The target is a UspA (universal stress protein A) domain protein from Methanomicrobiaceae. Its site spans helices, strands and loops, mixing acidic side chains, histidines and hydrophobic patches.

Target sequence: MFKKILVALDGSPFSENALHVAVDEARIRNAELHALYVVHHIVTHNMIYDRGVSAPEGNVNTYHEIMEEEAKKVLSHAEEVASDEGVSIITHFMIGDPRDLIVDFSEKIKADLIIVGSSGKSSLDRFFLGSVSSSVVEHSDITTIIVRN

Starting nanobody (VHH): EVQLVESGGGVVQPGGSLRLSCAASGFTISKNEMYWYRQAAGIERELIASISRYGFIDYADSVKGRFTISRDNSENTMYLQMNSLRAEDTGLYYCVKGDYGLYPPDNLGDIYHWGQGTLVTVSS

Folding the sequences together gives this model.
Amino acid sequence: MFKKILVALDGSPFSENALHVAVDEARIRNAELHALYVVHHIVTHNMIYDRGVSAPEGNVNTYHEIMEEEAKKVLSHAEEVASDEGVSIITHFMIGDPRDLIVDFSEKIKADLIIVGSSGKSSLDRFFLGSVSSSVVEHSDITTIIVRN
Amino acid sequence: EVQLVESGGGVVQPGGSLRLSCAASGFTISKNEMYWYRQAAGIERELIASISRYGFIDYADSVKGRFTISRDNSENTMYLQMNSLRAEDTGLYYCVKGDYGLYPPDNLGDIYHWGQGTLVTVSS
């Protein structure tokens, strides 16, 4: 049981804790470990909008360059953490709504365990489950660990 | 061929209401993340509302509580109900289809598909 583990990452301190838990679980269980980073259009747009970047068609490469650099940072870090513990990790980068995609991807790879942080980049959810963890609990039948501080 | 056709724009007085429609063809609205954007003259396009495949809805702070996004999957149509309209809501309103999936996408131009827009004018 728990031989294919998916951990969802967003670069926040909560997902950092989730990453460490996922690496430990994979090591203990000798499980296949997958890390998924999802970039949501709304978050990327807000970052670029503050800098005066306009029109998605005229600035699509700028959005993708920013998304690529963040993904490289997050997923390379996950590879380092896993490597330090002797755990093999498979990393994935997707564009879309993480509330949809984490569930969809976990089913696609036939994960039997999902590991997520209790909150993400948003600070609005400090006392409740974040929107991603809430969506996974509501929409997935896969056993899930929600990693708190 | 992906097509998005907005309608329902027009002239309305402050405090009034409008309902925008976005009729989609060439894809299924319920299987895609969908957006409403608006653009006032001389200003960058603003994302104002989104609806995800599972029905998660987000609004910009500027419209929250006044605007409501919805969809009718049987008609393959998305709506934007706009209430308590203000002068600053004047602009061209776009329906947008987002794509999702593994990066890099097969075609960068297929990530976002835009309608032609429908004009909303809020004036006394």

Every complex here is a computer model, and every binding outcome is predicted from such models rather than measured. Numbering runs sequentially along each chain, and all mutations are in the binder.

## p.Phe56Gln and p.Gly101Tyr

Is the mutant with p.Phe56Gln and p.Gly101Tyr a better binder than the start? No, it is predicted to be far poorer. Phe56 in CDR2 rests against target Arg99, Ser135 and His139, while Gly101 in CDR3 grazes target Phe93 to Ile95. The mutant cannot be placed reliably, so its contacts are unknown.

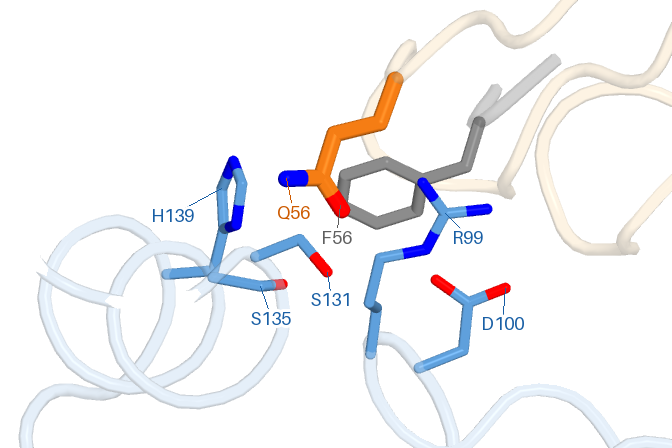
p.Phe56Gln near target Arg99, Ser135 and His139, with the old side chain gray, the new orange and target residues blue. Dashes in these pictures mark polar contacts in a single prediction; the text counts only contacts that most of the models share.

## p.Tyr54Arg and p.Leu102Ile

Would you agree that p.Tyr54Arg with p.Leu102Ile improves on the start? Yes, predicted binding is far better, and this becomes the working design. Arg54 keeps tyrosine's contacts with target Asp100, Val103 and His139, adding salt bridges to target Asp100 and Asp104. Binder position 102 trades target Met94 for Phe105. Charge pairing plausibly drives the gain, though neither mutation is tested alone.

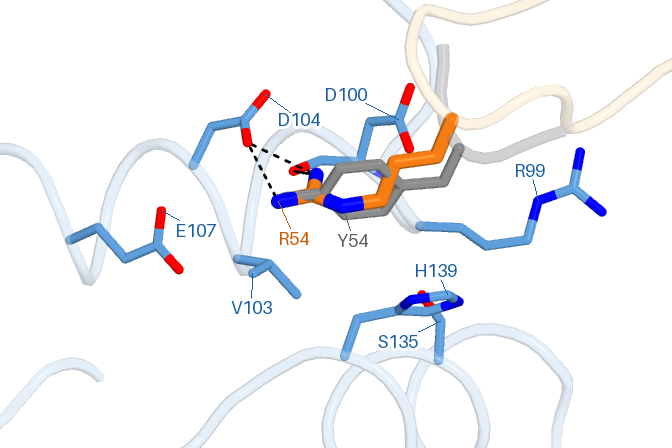
p.Tyr54Arg beside target Asp100, Val103, Asp104 and His139.

## p.Arg54Phe and p.Phe56Asp

Should p.Arg54Phe with p.Phe56Asp count as a gain in binding? No, the predicted loss is large, with no dependable pose. Phenylalanine cannot form Arg54's salt bridges, and aspartate would put negative charge near target Asp100, so both may hurt.

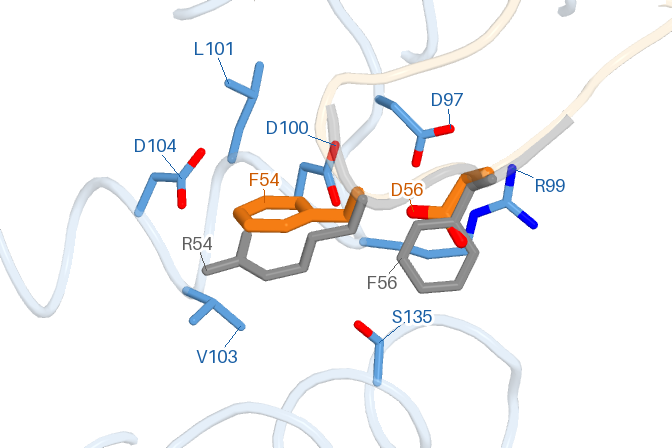
p.Arg54Phe and p.Phe56Asp laid onto the earlier pose, near target Arg99, Asp100 and Asp104.

## p.Tyr35Thr and p.Phe56Tyr

Would p.Tyr35Thr with p.Phe56Tyr tighten or loosen the grip? Loosen it greatly, in the model. Thr35 in CDR1 still touches target His41 but loses the hydrogen bond to it. Tyr56 gains hydrogen bonds to target Ser135 and His139 while losing contact with target Asp100. New hydrogen bonds may not repay the cost of burying a hydroxyl.

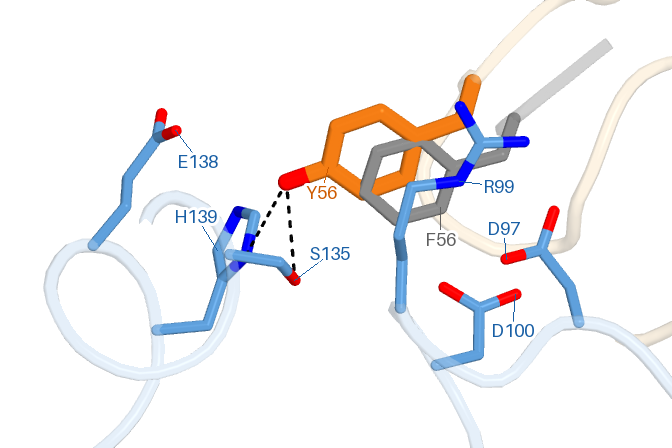
p.Phe56Tyr among target Arg99, Ser135 and His139.

## p.Tyr35His and p.Gly101Leu

Does p.Tyr35His with p.Gly101Leu make a better binder? No, a poorer one is predicted. His35 lacks tyrosine's hydrogen bond to target His41. Leu101 reaches target His64 and Ile95, but binder Tyr112 loses its hold on that same His64, suggesting crowding.

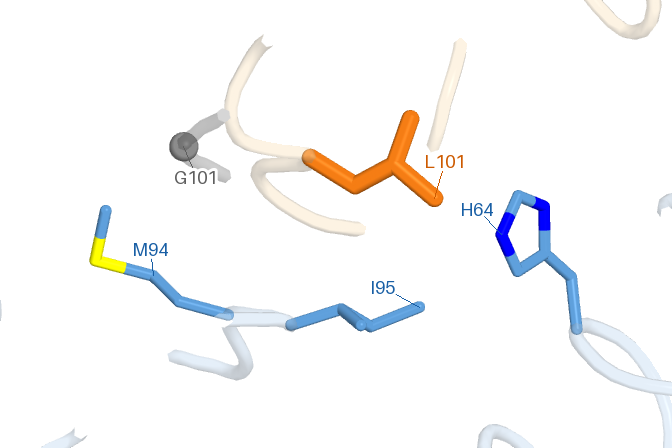
p.Gly101Leu beside target His64, Met94 and Ile95.

## p.Ser52Gly and p.Ile102Leu

Is it fair to claim that p.Ser52Gly with p.Ile102Leu beats the working design? No, modelled binding is worse. Ser52 in CDR2 sits against target Asp97 and hydrogen-bonds to target Asp100, and glycine gives up both contacts. Leu102 keeps target Phe105 and adds Met94, apparently without compensating.

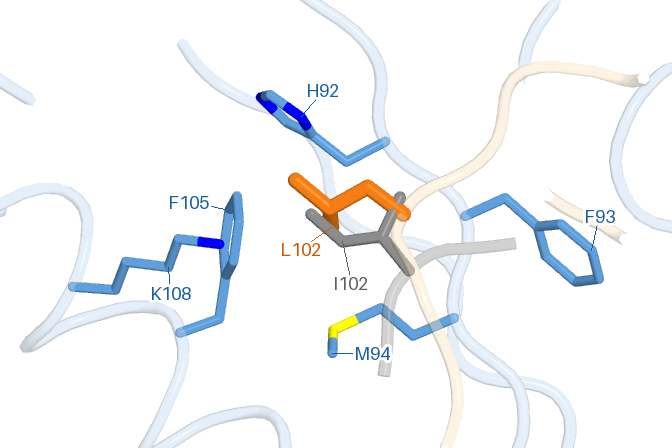
p.Ile102Leu near target Met94 and Phe105.

## p.Glu33His and p.Ser52Asp

Is p.Glu33His with p.Ser52Asp a gain-of-binding mutant? No, predicted binding falls sharply, and no reliable pose emerges. Glu33 lies near the like charge of target Asp97, yet also hydrogen-bonds to its backbone. Histidine may forfeit that bond, while Asp52 probably repels target Asp97 and Asp100.

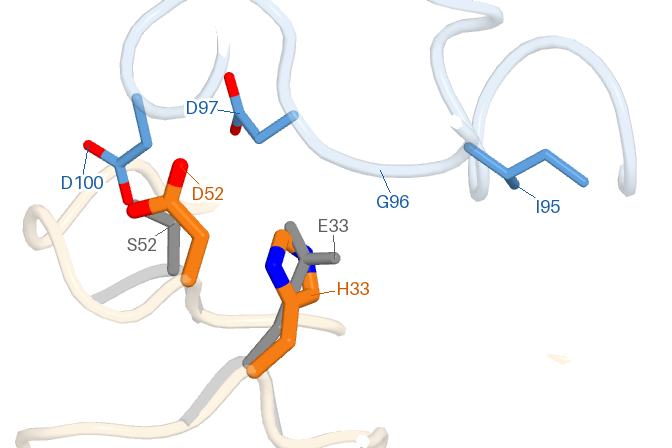
p.Glu33His and p.Ser52Asp laid onto the earlier pose, near target Asp97 and Asp100.

## p.Arg53Asn and p.Arg54Lys

Would p.Arg53Asn with p.Arg54Lys strengthen or weaken the hold? It is expected to weaken it greatly. Asn53 loses the salt bridge to target Asp104. Lys54 still pairs with that aspartate but no longer with target Asp100, and both positions lose their backbone hydrogen bonds. One positive charge seems a poor substitute for the two arginines' network.

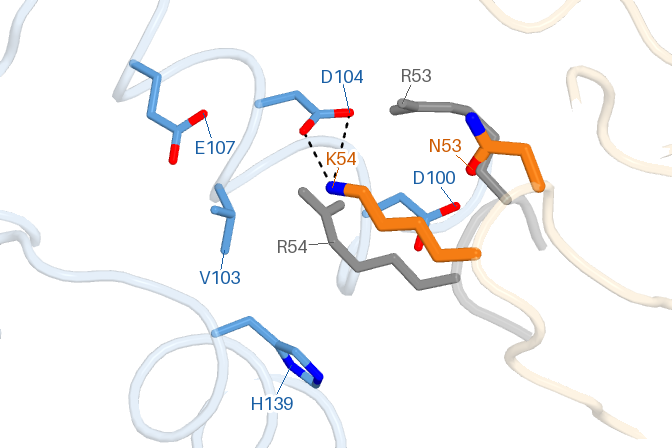
p.Arg53Asn and p.Arg54Lys near target Asp100 and Asp104.

## p.Phe56Leu and p.Gly101Tyr

Is the version with p.Phe56Leu and p.Gly101Tyr the better binder? No, it is computed to be far poorer. Of phenylalanine's partners, Leu56 retains only target Arg99. Tyr101 meets target Phe93 and Ile95, and the binder shifts. Hydrophobicity alone may not replace a flat ring at binder position 56.

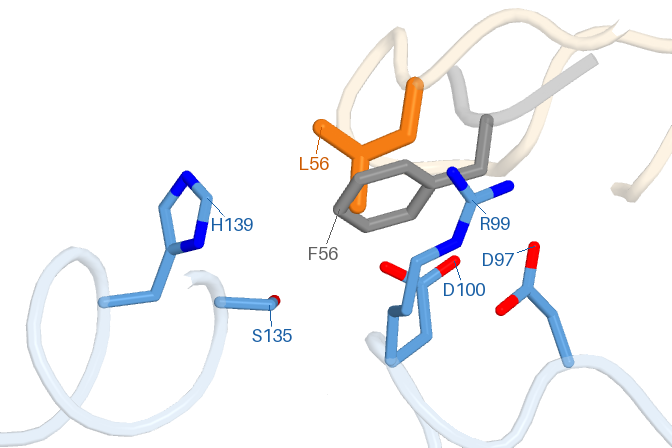
p.Phe56Leu near target Arg99, Ser135 and His139.

## p.Ser52Thr and p.Tyr103Ala

Would you agree that p.Ser52Thr with p.Tyr103Ala binds better? The prediction disagrees: it binds far worse. Thr52 preserves serine's contacts. Ala103 loses tyrosine's packing against target His64, Phe93 and Ile95 and its backbone hydrogen bond to that Phe93, and the pose moves. The missing CDR3 ring is the likelier cause.

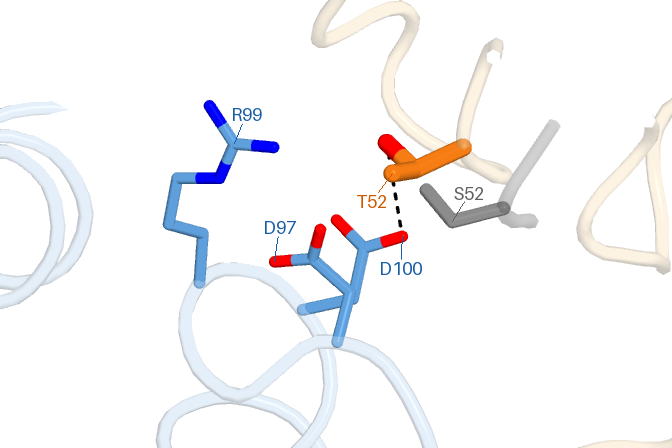
p.Ser52Thr beside target Asp97, Arg99 and Asp100.

## p.Phe56Ile and p.Asp58Asn

Does p.Phe56Ile with p.Asp58Asn gain binding? No, a heavy loss is predicted, without a trustworthy pose. Although close to target Asp97, binder Asp58 forms a salt bridge with target Arg99 and a hydrogen bond with target His40. Removing both its charge and the Phe56 ring probably undermines CDR2's hold.

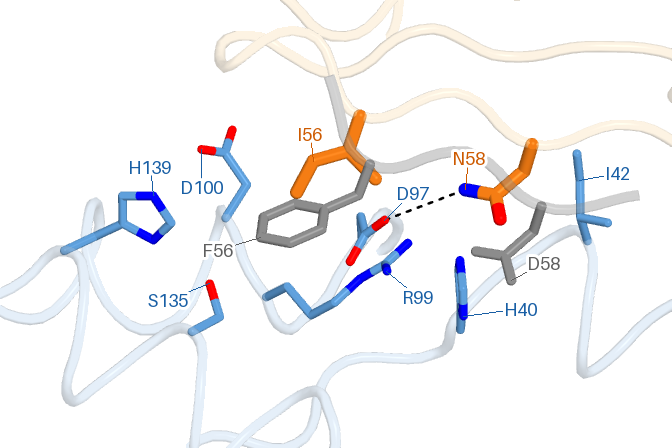
p.Phe56Ile and p.Asp58Asn near target His40, Arg99 and His139.

## p.Phe56Ser and p.Tyr103Ile

Would p.Phe56Ser with p.Tyr103Ile tighten or loosen the grip? The predicted grip is far looser. No convincing pose is available to explain why, but CDR2 and CDR3 each lose a ring that lies against the target in the working design.

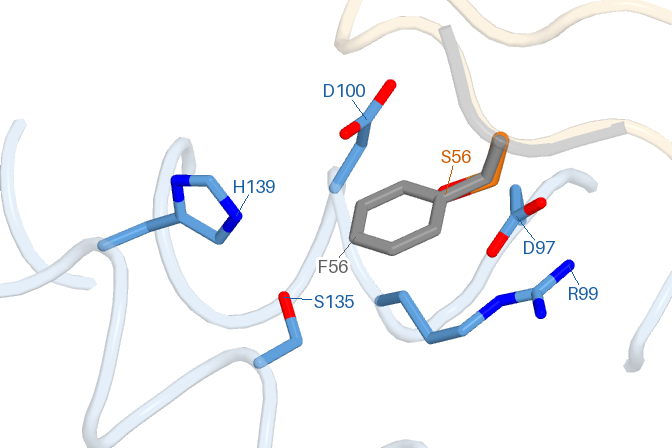
p.Phe56Ser laid onto the earlier pose, near target Arg99, Ser135 and His139.

## p.Ile102Pro and p.Tyr112Asp

Does p.Ile102Pro with p.Tyr112Asp outdo the working design? No, they are predicted to be on par, and neither mutation is kept. Pro102 leaves target Phe105, and Asp112 gives up target His41, Val60 and His64. The binder shifts and makes new contacts along target Ile95 to Asp97, which may offset the losses.

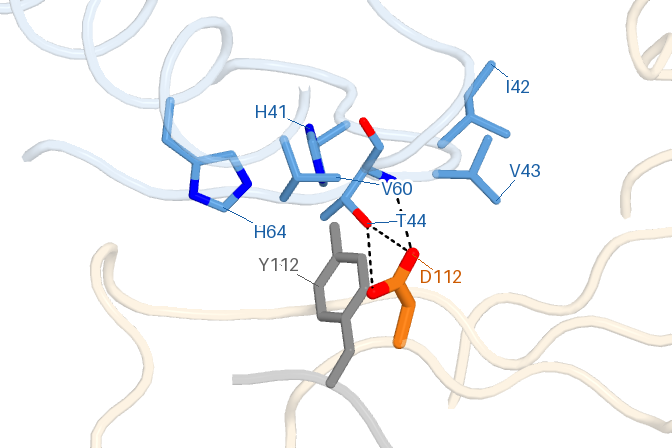
p.Tyr112Asp near target His41, Val60 and His64.

## p.Tyr103Trp and p.Ile111His

Is it fair to claim that p.Tyr103Trp with p.Ile111His binds better? Yes, modelled binding improves, and both join the working design. Trp103 lies against target Phe93 and Met94, giving up tyrosine's other contacts. Ile111 only brushes the target, and His111 makes no lasting contact. The broader ring may suit this hydrophobic strand, but the contacts do not clearly explain the gain.

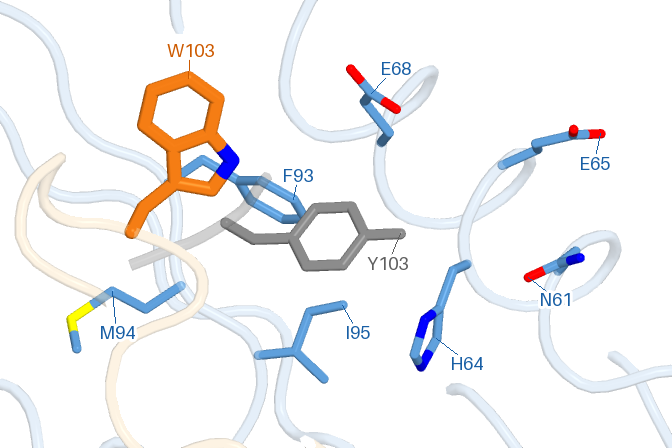
p.Tyr103Trp near target His64, Phe93 and Met94.

## p.Phe56Arg and p.Pro104Phe

Should p.Phe56Arg with p.Pro104Phe count as a gain? No, predicted binding drops steeply, leaving the pose uncertain. Arg56 could repel target Arg99. Pro104 only skims target Met94, but its rigidity may help shape CDR3.

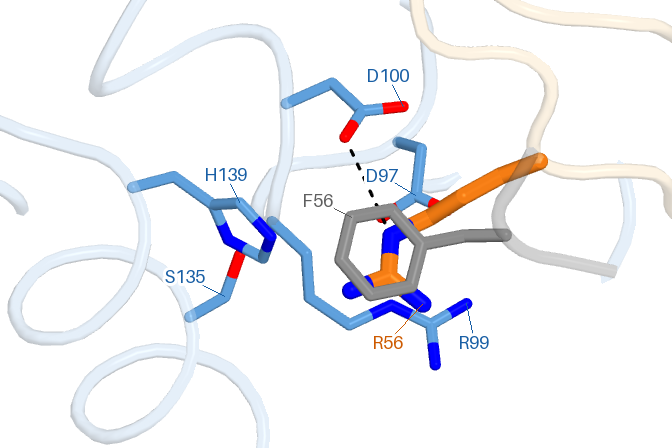
p.Phe56Arg near target Arg99, Asp100 and His139.

## p.Ser52Ile and p.Phe56Ser

Would p.Ser52Ile with p.Phe56Ser strengthen or weaken the hold? Weaken it greatly, in a model where the binder sits differently. Ile52 touches target Arg99 and Asp100 without serine's hydrogen bond. Ser56 bonds to target Glu138 and His139, apparently a poor exchange for aromatic packing.

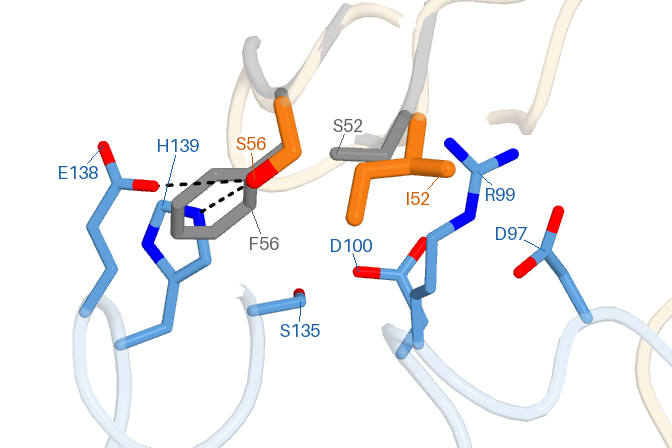
p.Ser52Ile and p.Phe56Ser near target Asp100, Glu138 and His139, with the old binder laid onto the new pose.

## p.Ser52Gln and p.Tyr112Ser

Is the mutant with p.Ser52Gln and p.Tyr112Ser a better binder? No, it is predicted to be far poorer. Gln52 loses the hydrogen bond to target Asp100, and binder Glu33 loses its bond to target Asp97. Ser112 lets go of target His41 and His64. Since an earlier mutant tolerates losing Tyr112, suspicion falls on the longer side chain at binder position 52.

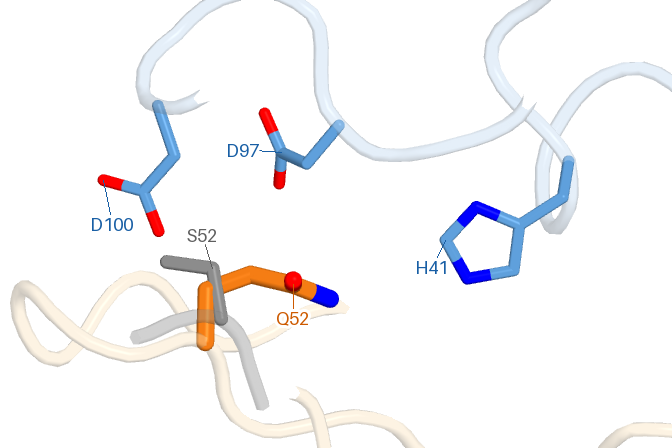
p.Ser52Gln near target His41, Asp97 and Asp100.

## p.Tyr35Asn and p.Tyr100Gln

Would you agree that p.Tyr35Asn with p.Tyr100Gln improves binding? No, predicted binding is about equal, so the working design stands. Asn35 scarcely reaches target His41, and Gln100 loses tyrosine's packing against target Leu101 and its hydrogen bond to target Asp104. The contacts do not explain why this costs so little.

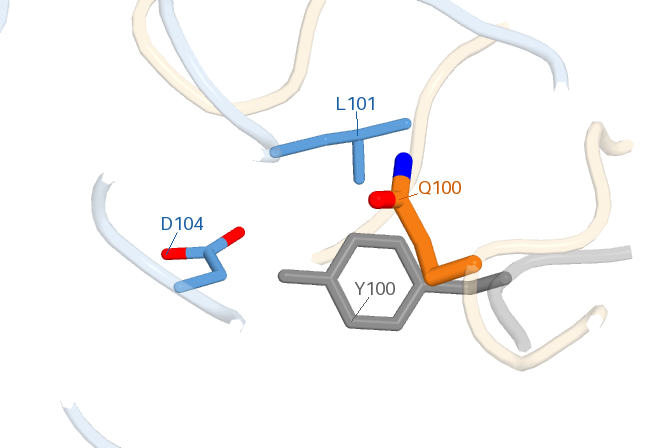
p.Tyr100Gln beside target Leu101 and Asp104.

## What the target wants

The best design carries p.Tyr54Arg, p.Leu102Ile, p.Tyr103Trp and p.Ile111His, and is predicted to bind far better than the start.

Its sequence: EVQLVESGGGVVQPGGSLRLSCAASGFTISKNEMYWYRQAAGIERELIASISRRGFIDYADSVKGRFTISRDNSENTMYLQMNSLRAEDTGLYYCVKGDYGIWPPDNLGDHYHWGQGTLVTVSS

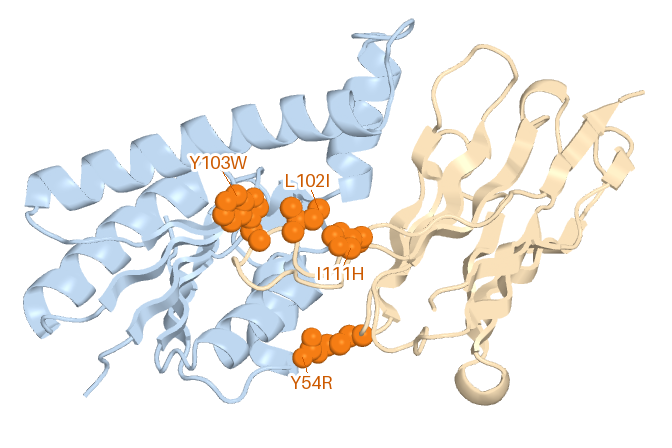
The final complex, with the target pale blue, the binder pale orange and side chains that differ from the start as orange spheres.

Because the mutations come in pairs, each position's role is an inference. The predictions favor an interface carried by CDR2: arginines at 53 and 54 facing target Asp100 and Asp104, a small serine at 52 bonding to target Asp100, and phenylalanine at 56 against target Arg99, Ser135 and His139. Binder Asp58 probably helps by pairing with target Arg99. In CDR3 they favor a large aromatic at 103 against target Phe93, while binder tyrosines 35, 100 and 112 appear replaceable in some combinations.

The predictions argue against replacing binder Phe56 or Ser52, enlarging binder Gly101, or bringing more negative charge toward target Asp97 and Asp100.